Side-chain replacements in a minibinder against a RimI-like acetylase

The target was a ribosomal protein S18 acetylase RimI-like enzyme from Pseudomonadota.

Target sequence: MQHNSLPGHSSHELEIRRARIEDCVALRALLIDTYRGTWLPQLSVEAAEAFEREDHLGQYVNEAWEQFWIAARDQQVCGMVHWRDDFIEALHVSRTHQGMGIGSRLLELAEQQMAAASVRLFRLETDTFNTQSLAFYRKHGYQEIDRYPDTEWNSDFTTVLMHKQRH

Starting sequence of the 63-residue minibinder: MKTYRERQGEKAERKIEEVRENLDSLSPEERANFKAFFWFVMQFVGSLDPEVKKEIREVMALL

Structure prediction before any mutation:
């Protein structure tokens, strides 16, 4: 039995937990930040304006937050993972918190939860222009199995399907 | 009860038909709105039915 432990975590330790409704404002901000750092340069001005005007990321958070797990440090949301069945829908880490192993911790949690649900093959899609994402998933044992070339997004955008077989 | 994925899939199917029916009359703003939605779906609803994703790629090539 734990005695003398404070509730929760120290503000300097990484906390990984289910999202709560109170996290939604921070989750929207996280996704917008990573969108601006990763995908905004890939979009035309008109597409970027339409994307932000429609608030697709805010709608995503409002409708799917119950399926998110988050990473928090210093009481601030700094990462998230979202999977459904055998498919990792999203995995994002705040740009100011990258390079600290947070993405690996979130991915490992998602894989553990999927394996506990008897999922044996983990799938995801990512962008070939995002070389950091490709290197990250390859380091974690994912392999490319298909590509969907798409040259109409104002850039040479190619989506790759990757998978990892559970041992 | 409809999941987020099911709601986005149904919305995508409607928008696919709208593009196909109206392609020659779409304004630049309307084209940008369709591109933004389809891009969002392809990035954040990757578990969508593969046939719907194939149709999305087809109409994106037309926009």
């Amino acid at each position: 039995m734990q005695h003398n432990s404070l509730p929760g975590h120290s503000s300097h330790e990484l906390e990984i937990r289910r999202a709560r409704i109170e996290d939604c404002v921070a989750l929207r901000a996280l996704l917008i930040d990573t969108y601006r750092g990763t995908w905004l340069p890939q979009l035309s001005v008109e597409a970027a304006e339409a994307f932000e005007r429609e608030d697709h990321l805010g709608q995503y958070v409002n409708e799917a937050w119950e399926q998110f797990w988050i990473a928090a440090r210093d009481q601030q949301v700094c990462g998230m993972v979202h999977w459904r069945d055998d498919f990792i829908e999203a995995l994002h880490v705040s740009r100011t918190h990258q390079g600290m192993g947070i993405g690996s911790r979130l991915l490992e949690l998602a894989e553990q939860q999927m394996a506990a649900a008897s999922v044996r093959l983990f799938r995801l899609e990512t962008d070939t222009f995002n070389t950091q994402s490709l290197a990250f998933y390859r380091k974690h044992g994912y392999q490319e199995i298909d590509r969907y070339p798409d040259t109409e997004w104002n850039s040479d955008f190619t989506t790759v399907l990757m998978h990892k077989q559970r041992h | 009860m409809k999941t987020y994925r099911e709601r986005q899939g149904e919305k995508a199917e409607r928008k696919i038909e709208e593009v196909r029916e109206n392609l020659d009359s779409l304004s630049p703003e309307e084209r940008a709105n369709f591109k933004a939605f389809f891009w969002f779906v392809m990035q954040f609803v990757g578990s969508l039915d593969p046939e719907v994703k194939k149709e999305i790629r087809e109409v994106m090539a037309l926009l």

All structures and binding outcomes described here were predicted by computation, and none was measured by experiment.

Variant 1. With Ser47→Thr, the binder was predicted to bind less well than the starting design, which remained the incumbent, or best design so far. Ser47, in the loop between the binder's second and third helices, had rested against target Phe87 and hydrogen-bonded to target Glu89 through both backbone and side chain. Threonine retains the hydroxyl but adds a methyl group near the backbone, which may have crowded this arrangement. The variant could not be placed reliably on the target, so its own contacts were unknown.

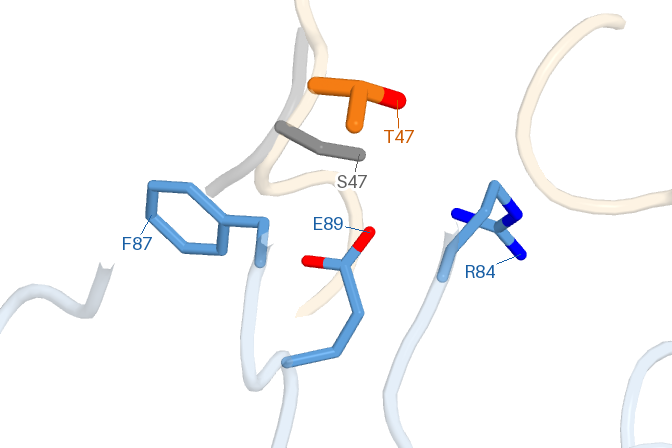
Ser47→Thr is overlaid on the incumbent's pose, with the old side chain in gray, the new one in orange, and target Arg84, Phe87 and Glu89 in blue. Only one of the repeated predictions is pictured each time, with dashes for its possible hydrogen bonds; the text follows the consensus of the predictions, so the two can differ.

Variant 2. Relative to the incumbent, Arg7→Asn with Val45→His made the predicted interaction neither appreciably stronger nor weaker, and the pair was not kept. In the binder's first helix, Arg7 had only grazed target Glu63, and Asn7 made no lasting contact. In the loop, Val45 had brushed target Glu89, while His45 brushed both Glu89 and Tyr60. Packing against target Trp39 passed from binder Phe44 to Gln43, and binder Met60 left target Trp153. Both replaced positions appeared peripheral, which would explain their tolerance.

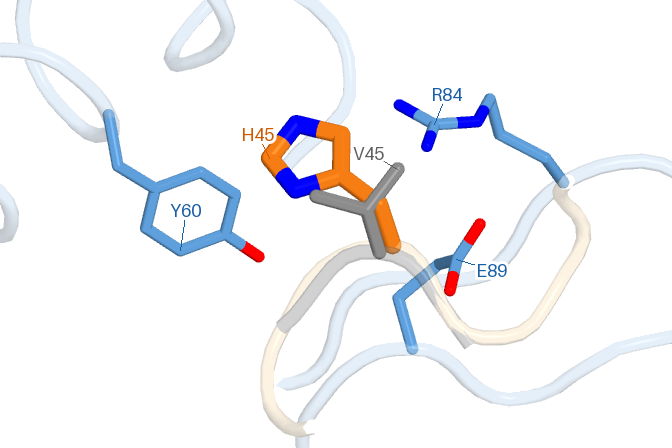
Val45→His is shown with target Tyr60, Arg84 and Glu89.

Variant 3. The computed affinity of the variant carrying Ala36→Glu and Phe38→Tyr came out far behind that of the incumbent, which was retained. Both positions lay in the binder's second helix, where Ala36 had nestled against target Ala50 and Phe51 and Phe38 had no consistent target partner. No dependable model of the new complex emerged. A charged glutamate seemed a poor match for a close nonpolar contact, but its effect could not be separated from that of the tyrosine.

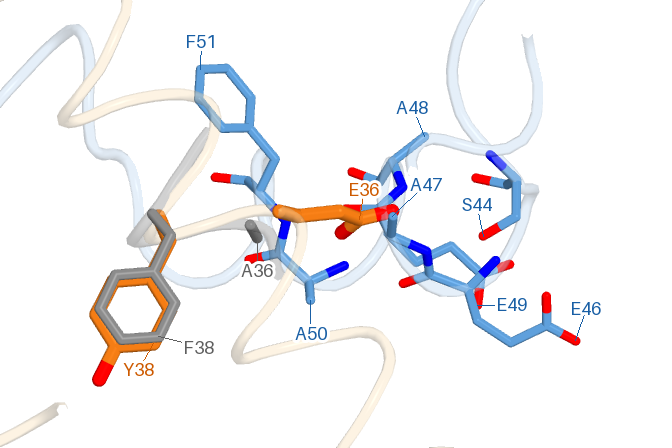
Ala36→Glu and Phe38→Tyr are overlaid on the incumbent's pose, with target residues including Glu46, Ala50 and Phe51.

Variant 4. Once Gly46→Leu was made, the predicted interaction was severely undermined, and the replacement was dropped. The backbone of this binder loop residue had hydrogen-bonded to Glu89, on a strand of the target. Glycine fits tight spaces and adopts backbone angles that are costly for other residues, so leucine may have clashed or reshaped the loop. The variant's binding geometry was too uncertain to distinguish these possibilities.

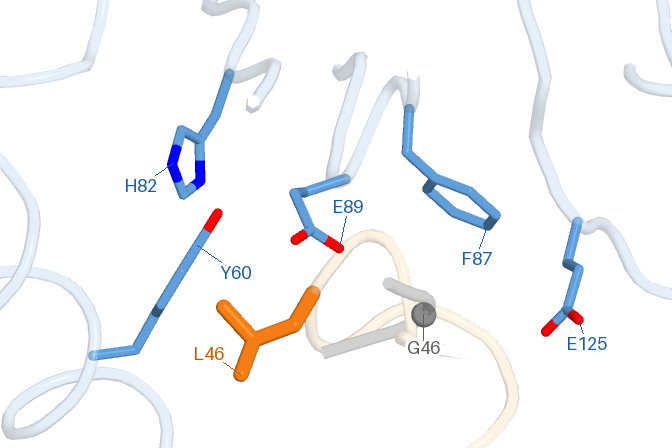
Gly46→Leu is overlaid on the incumbent's pose among target Tyr60, His82, Phe87, Glu89 and Glu125.

Variant 5. For predicted binding, Ala32→Glu with Met42→Arg was roughly neutral, and the incumbent stood. In the binder's second helix, position 32 exchanged packing against target Glu46 for a hydrogen bond to target Trp153. Met42 had scarcely reached target Glu125, whereas Arg42 formed a salt bridge with target Asp150. Binder Trp39 also gained contact with target Phe157, while binder Met60 lost target Trp153. The new polar pairings may have done little more than repay the cost of shedding water.

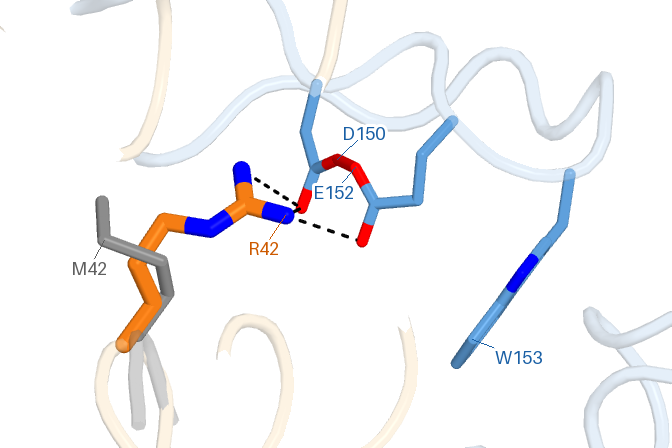
Met42→Arg is shown with target Asp150, Glu152 and Trp153.

Variant 6. With Arg5→Gln, the binder was predicted to outperform the incumbent by a wide margin, and this variant took its place. Arg5, in the binder's first helix, had formed a salt bridge with target Asp85. Gln5 instead hydrogen-bonded to target Gln67 and Glu89 and lay against target Arg84. A neutral amide can both donate and accept hydrogen bonds, and it probably suited the neighborhood of Arg84 better than another positive charge. Elsewhere, binder Gln43 gained packing against target Trp39, while binder Glu29 lost its salt bridge to target Arg53 and binder Ala32 left target Glu46.

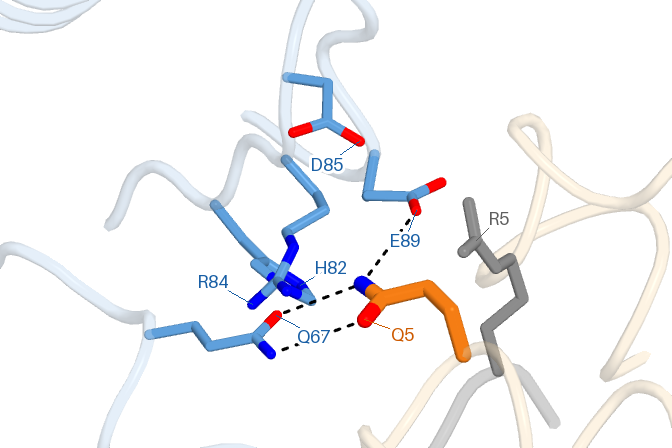
Arg5→Gln is shown with target Gln67, His82, Arg84, Asp85 and Glu89.

Variant 7. Relative to the new incumbent, Ala36→Val with Ser47→Met made the modelled interaction much weaker, and both were discarded. Binder Val36 still met target Ala50 and Phe51, but touched Ala47 in place of Trp153. Binder Met47 lay against target Phe87 and Arg123 and lacked the serine's hydrogen bonds to target Glu89. Binder Gln5 and Gln8 also lost their bonds to target Gln67 and Glu63, respectively, although salt bridges formed from binder Arg7 to target Glu63 and from binder Glu29 to target Arg53. Loss of the serine was a plausible cause, in keeping with variant 1, but the bulkier valine may also have contributed.

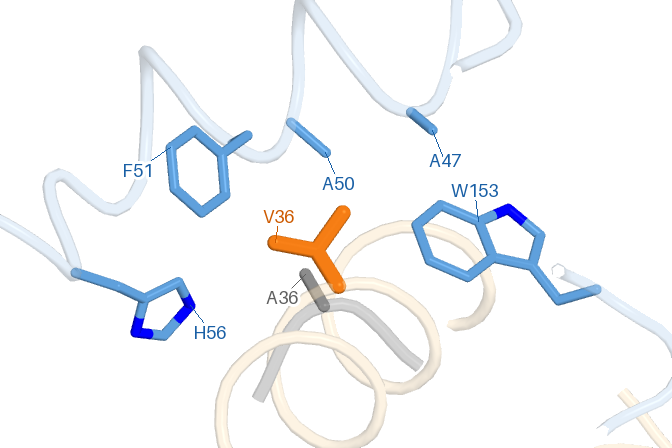
Ala36→Val is shown with target Ala47, Ala50, Phe51, His56 and Trp153.

Variant 8. The predicted affinity of the Ala32→Lys variant came out behind that of the incumbent, so alanine stayed. Either side chain only skimmed target Ala50 and Trp153, and the local contacts therefore offered no explanation. Elsewhere, packing was lost between binder Ala36 and target Phe51 and between binder Gln43 and target Trp39. These losses may have outweighed the contacts gained by binder Glu29 with target Arg53 and by binder Trp39 with target Leu43.

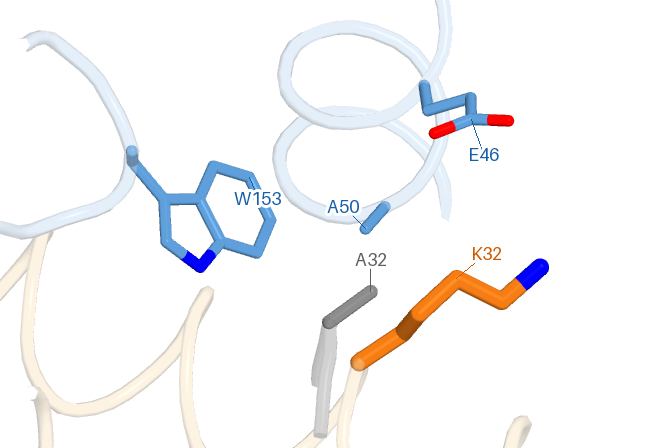
Ala32→Lys is shown with target Glu46, Ala50 and Trp153.

Variant 9. Once Gln8→His was made, the computed interaction was greatly weakened, and the incumbent was kept. At this position in the binder's first helix, both glutamine and histidine hydrogen-bonded to target Glu63, so the contacts did not account for the decline. A rigid ring may have fitted less comfortably than a flexible amide, even with the same partner.

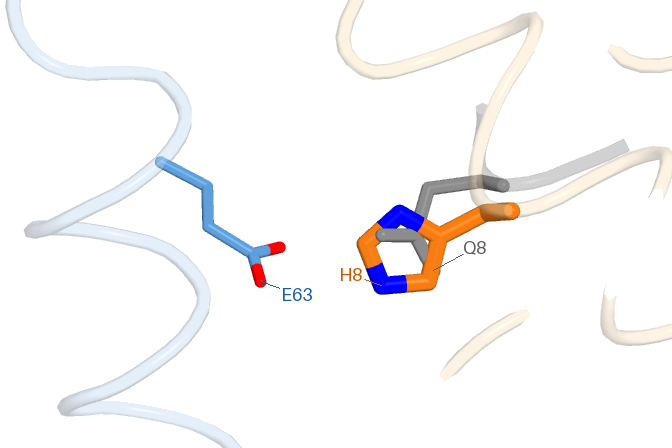
Gln8→His is shown with target Glu63.

Variant 10. For binding to the target, Ala32→Asn was predicted to be about neutral, and it was not carried forward. Binder Asn32 kept the alanine's glancing contacts with target Ala50 and Trp153 and also grazed Glu46, while binder Gln43 ceased to pack against target Trp39. Together with variants 5 and 8, this suggested a marginal position that accepted some polar side chains, though lysine was disfavored.

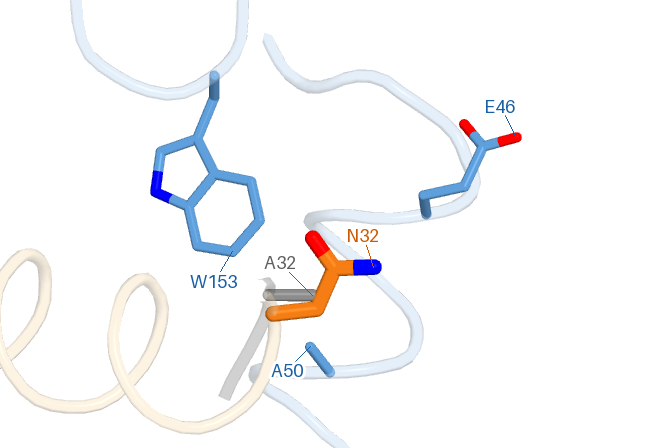
Ala32→Asn is shown with target Glu46, Ala50 and Trp153.

Variant 11. With Tyr4→Trp, the binder was predicted to outperform the incumbent, and Trp4 was carried forward alongside Gln5. From the binder's first helix, the old and new rings both packed against target Tyr60, Glu63, Ala64 and His82. The larger indole probably covered that same patch more fully. Farther away, binder Glu29 regained its salt bridge with target Arg53 and binder Asn33 settled against target Glu54, while binder Gln43 lost its packing against target Trp39.

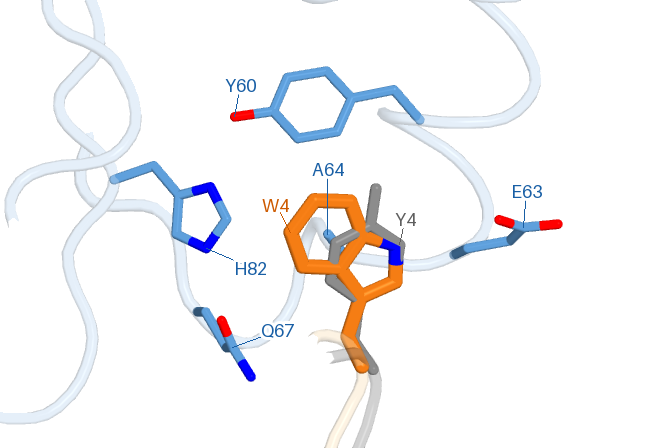
Tyr4→Trp is shown with target Tyr60, Glu63, Ala64, Gln67 and His82.

Variant 12. Relative to the incumbent, Glu29→His with Phe40→Leu made the predicted interaction far weaker, and neither was kept. In the binder's second helix, His29 retained only a faint contact with target Arg53 where glutamate had formed a salt bridge. Leu40 still met target Phe51 and His56 but, unlike phenylalanine, did not reach Tyr60. Binder Asn33 also lost packing against target Glu54, and new contacts from binder Trp4, Gln5 and Phe44 did not compensate. Leucine may have underfilled an aromatic site, although the two replacements were not tested separately.

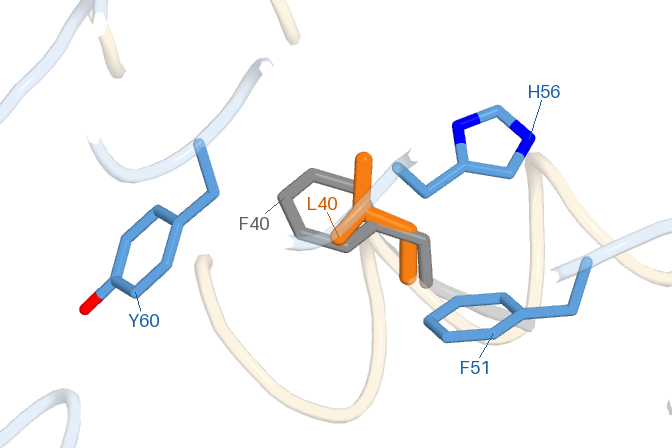
Phe40→Leu is shown with target Phe51, His56 and Tyr60.

Variant 13. The predicted affinity of the variant carrying Asn33→Ser and Gln43→Lys came out ahead, making it the new incumbent. In the binder's second helix, Gln43 had only lightly touched target Trp39, Glu89, Asp127 and Asp150. Lys43 lay against target Trp39 and formed salt bridges with target Asp127, Asp150 and Glu152. Binder Ser33 kept a hydrogen bond to target Glu54 but gave up the asparagine's packing there and its bond to target Arg53, which also lost its salt bridge to binder Glu29. A positive charge within an acidic cluster was a plausible source of the gain, but the credit belonged to the pair.

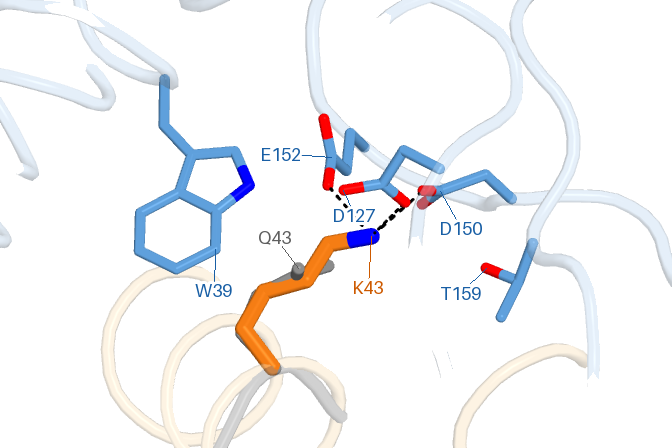
Gln43→Lys is shown with target Trp39, Asp127, Asp150, Glu152 and Thr159.

Variant 14. Once Met42→Trp was made, the modelled interaction stayed about as strong as in the incumbent, which was retained. Binder Met42 had hardly touched target Glu125, whereas Trp42 packed against target Tyr148, Asp150 and Thr151 and hydrogen-bonded to Asp150 and Thr159. Binder Met60 also gained contact with target Trp153. However, binder Arg57 no longer packed against target Tyr148, nor binder Trp39 against target Glu152, so the large ring may have gained its contacts at its neighbors' expense.

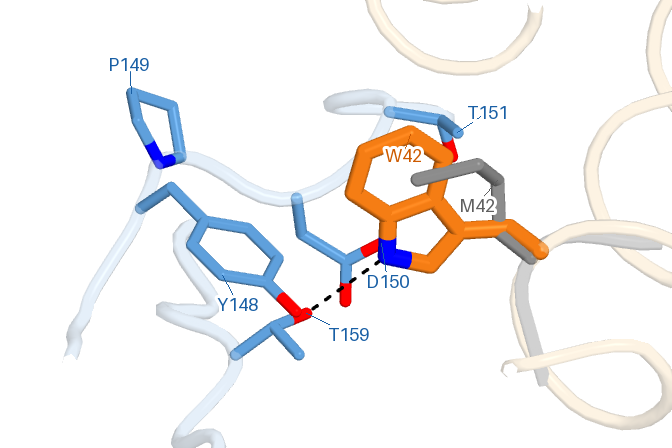
Met42→Trp is shown with target Tyr148, Pro149, Asp150, Thr151 and Thr159.

Variant 15. For predicted binding, Lys35→Arg was essentially neutral, and lysine was kept. In the binder's second helix, Lys35 had made no persistent contact with the target, while Arg35 rested against Glu152 and Trp153 in a target loop. The benefit of that contact may have been offset by the cost of ordering a long, mobile side chain.

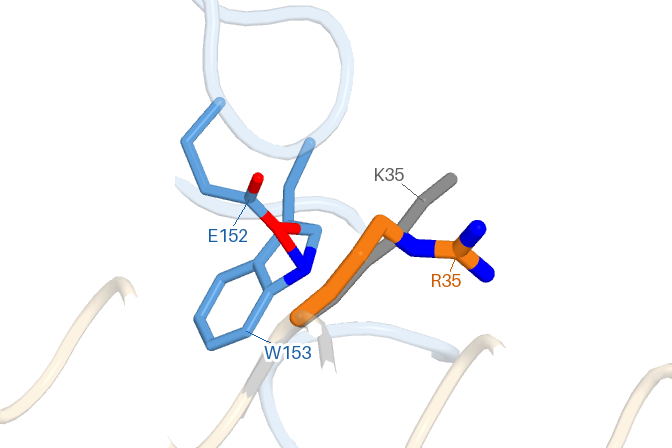
Lys35→Arg is shown with target Glu152 and Trp153.

Variant 16. With Trp39→Leu and Val45→Arg, the binder was predicted to bind far less well than the incumbent, and both were rejected. From the second helix, binder Trp39 had packed against target Tyr35, Trp39, Leu43, Phe51 and Glu152, also hydrogen-bonding to the last. Leu39 reached only target Leu43, Phe51 and Trp153. In the binder's loop, Arg45 turned a slight contact with target Glu89 into a salt bridge, but binder Gln5 lost its bond to that glutamate and binder Trp4 left target His82. An underfilled aromatic pocket, competition for Glu89, or both could have caused the decline.

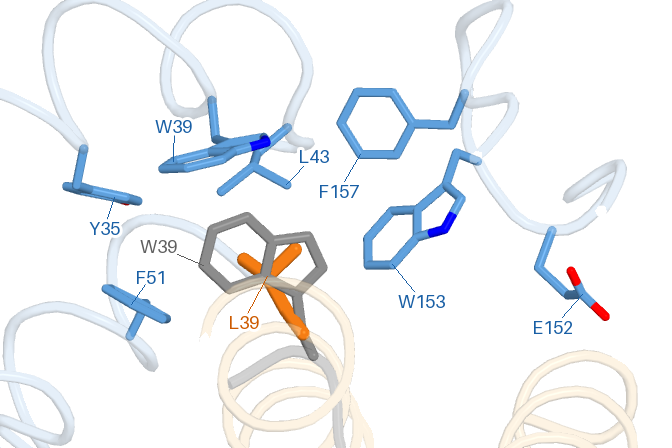
Binder Trp39→Leu is shown with target Tyr35, Trp39, Leu43, Phe51, Glu152, Trp153 and Phe157.

The best design of the series was variant 13, which combined Tyr4→Trp, Arg5→Gln, Asn33→Ser and Gln43→Lys. It was predicted to bind far better than the starting design, and its interface was modelled with confidence.

Final sequence: MKTWQERQGEKAERKIEEVRENLDSLSPEERASFKAFFWFVMKFVGSLDPEVKKEIREVMALL

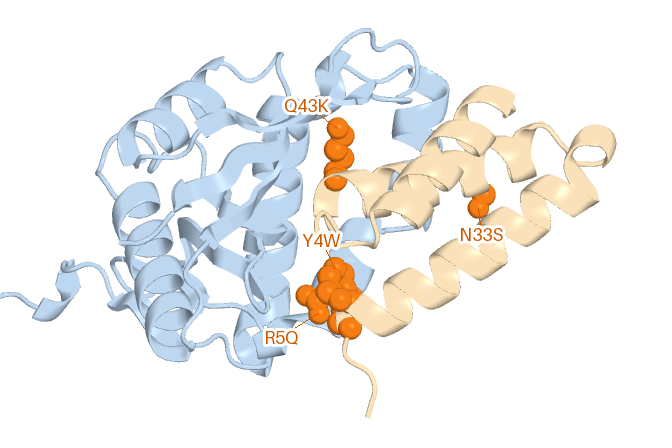
The final complex is shown with the target in pale blue, the binder in pale orange, and the side chains that differ from the start as orange spheres.

In the binder's first helix, the predictions favored tryptophan at position 4, against target Tyr60 and His82, and glutamines at positions 5 and 8, bonding to target Gln67, Glu89 and Glu63. In the second helix, they favored a nonpolar face in which a small Ala36 and aromatic Phe37, Trp39, Phe40 and Phe44 met the target's helices around its Trp39, Phe51, His56 and Tyr60. Lysine at position 43, facing the target's acidic cluster, was favored in combination with serine at position 33. The preferred loop kept Gly46 and Ser47 bonded to target Glu89, while Lys53 and Arg57 in the binder's third helix, which were never varied, engaged target Glu125 and Tyr148.

The predictions argued against larger residues at binder positions 46 and 47, arginine at 5, histidine at 8 and lysine at 32. They also disfavored enlarging Ala36 or reducing binder Trp39 or Phe40 to leucine, although that evidence came only from paired replacements. Extra contacts at positions 35 and 42 brought no clear predicted benefit, so the favored binder was one that preserved the aromatic face and the loop while matching its polar groups to the target's nearby charges.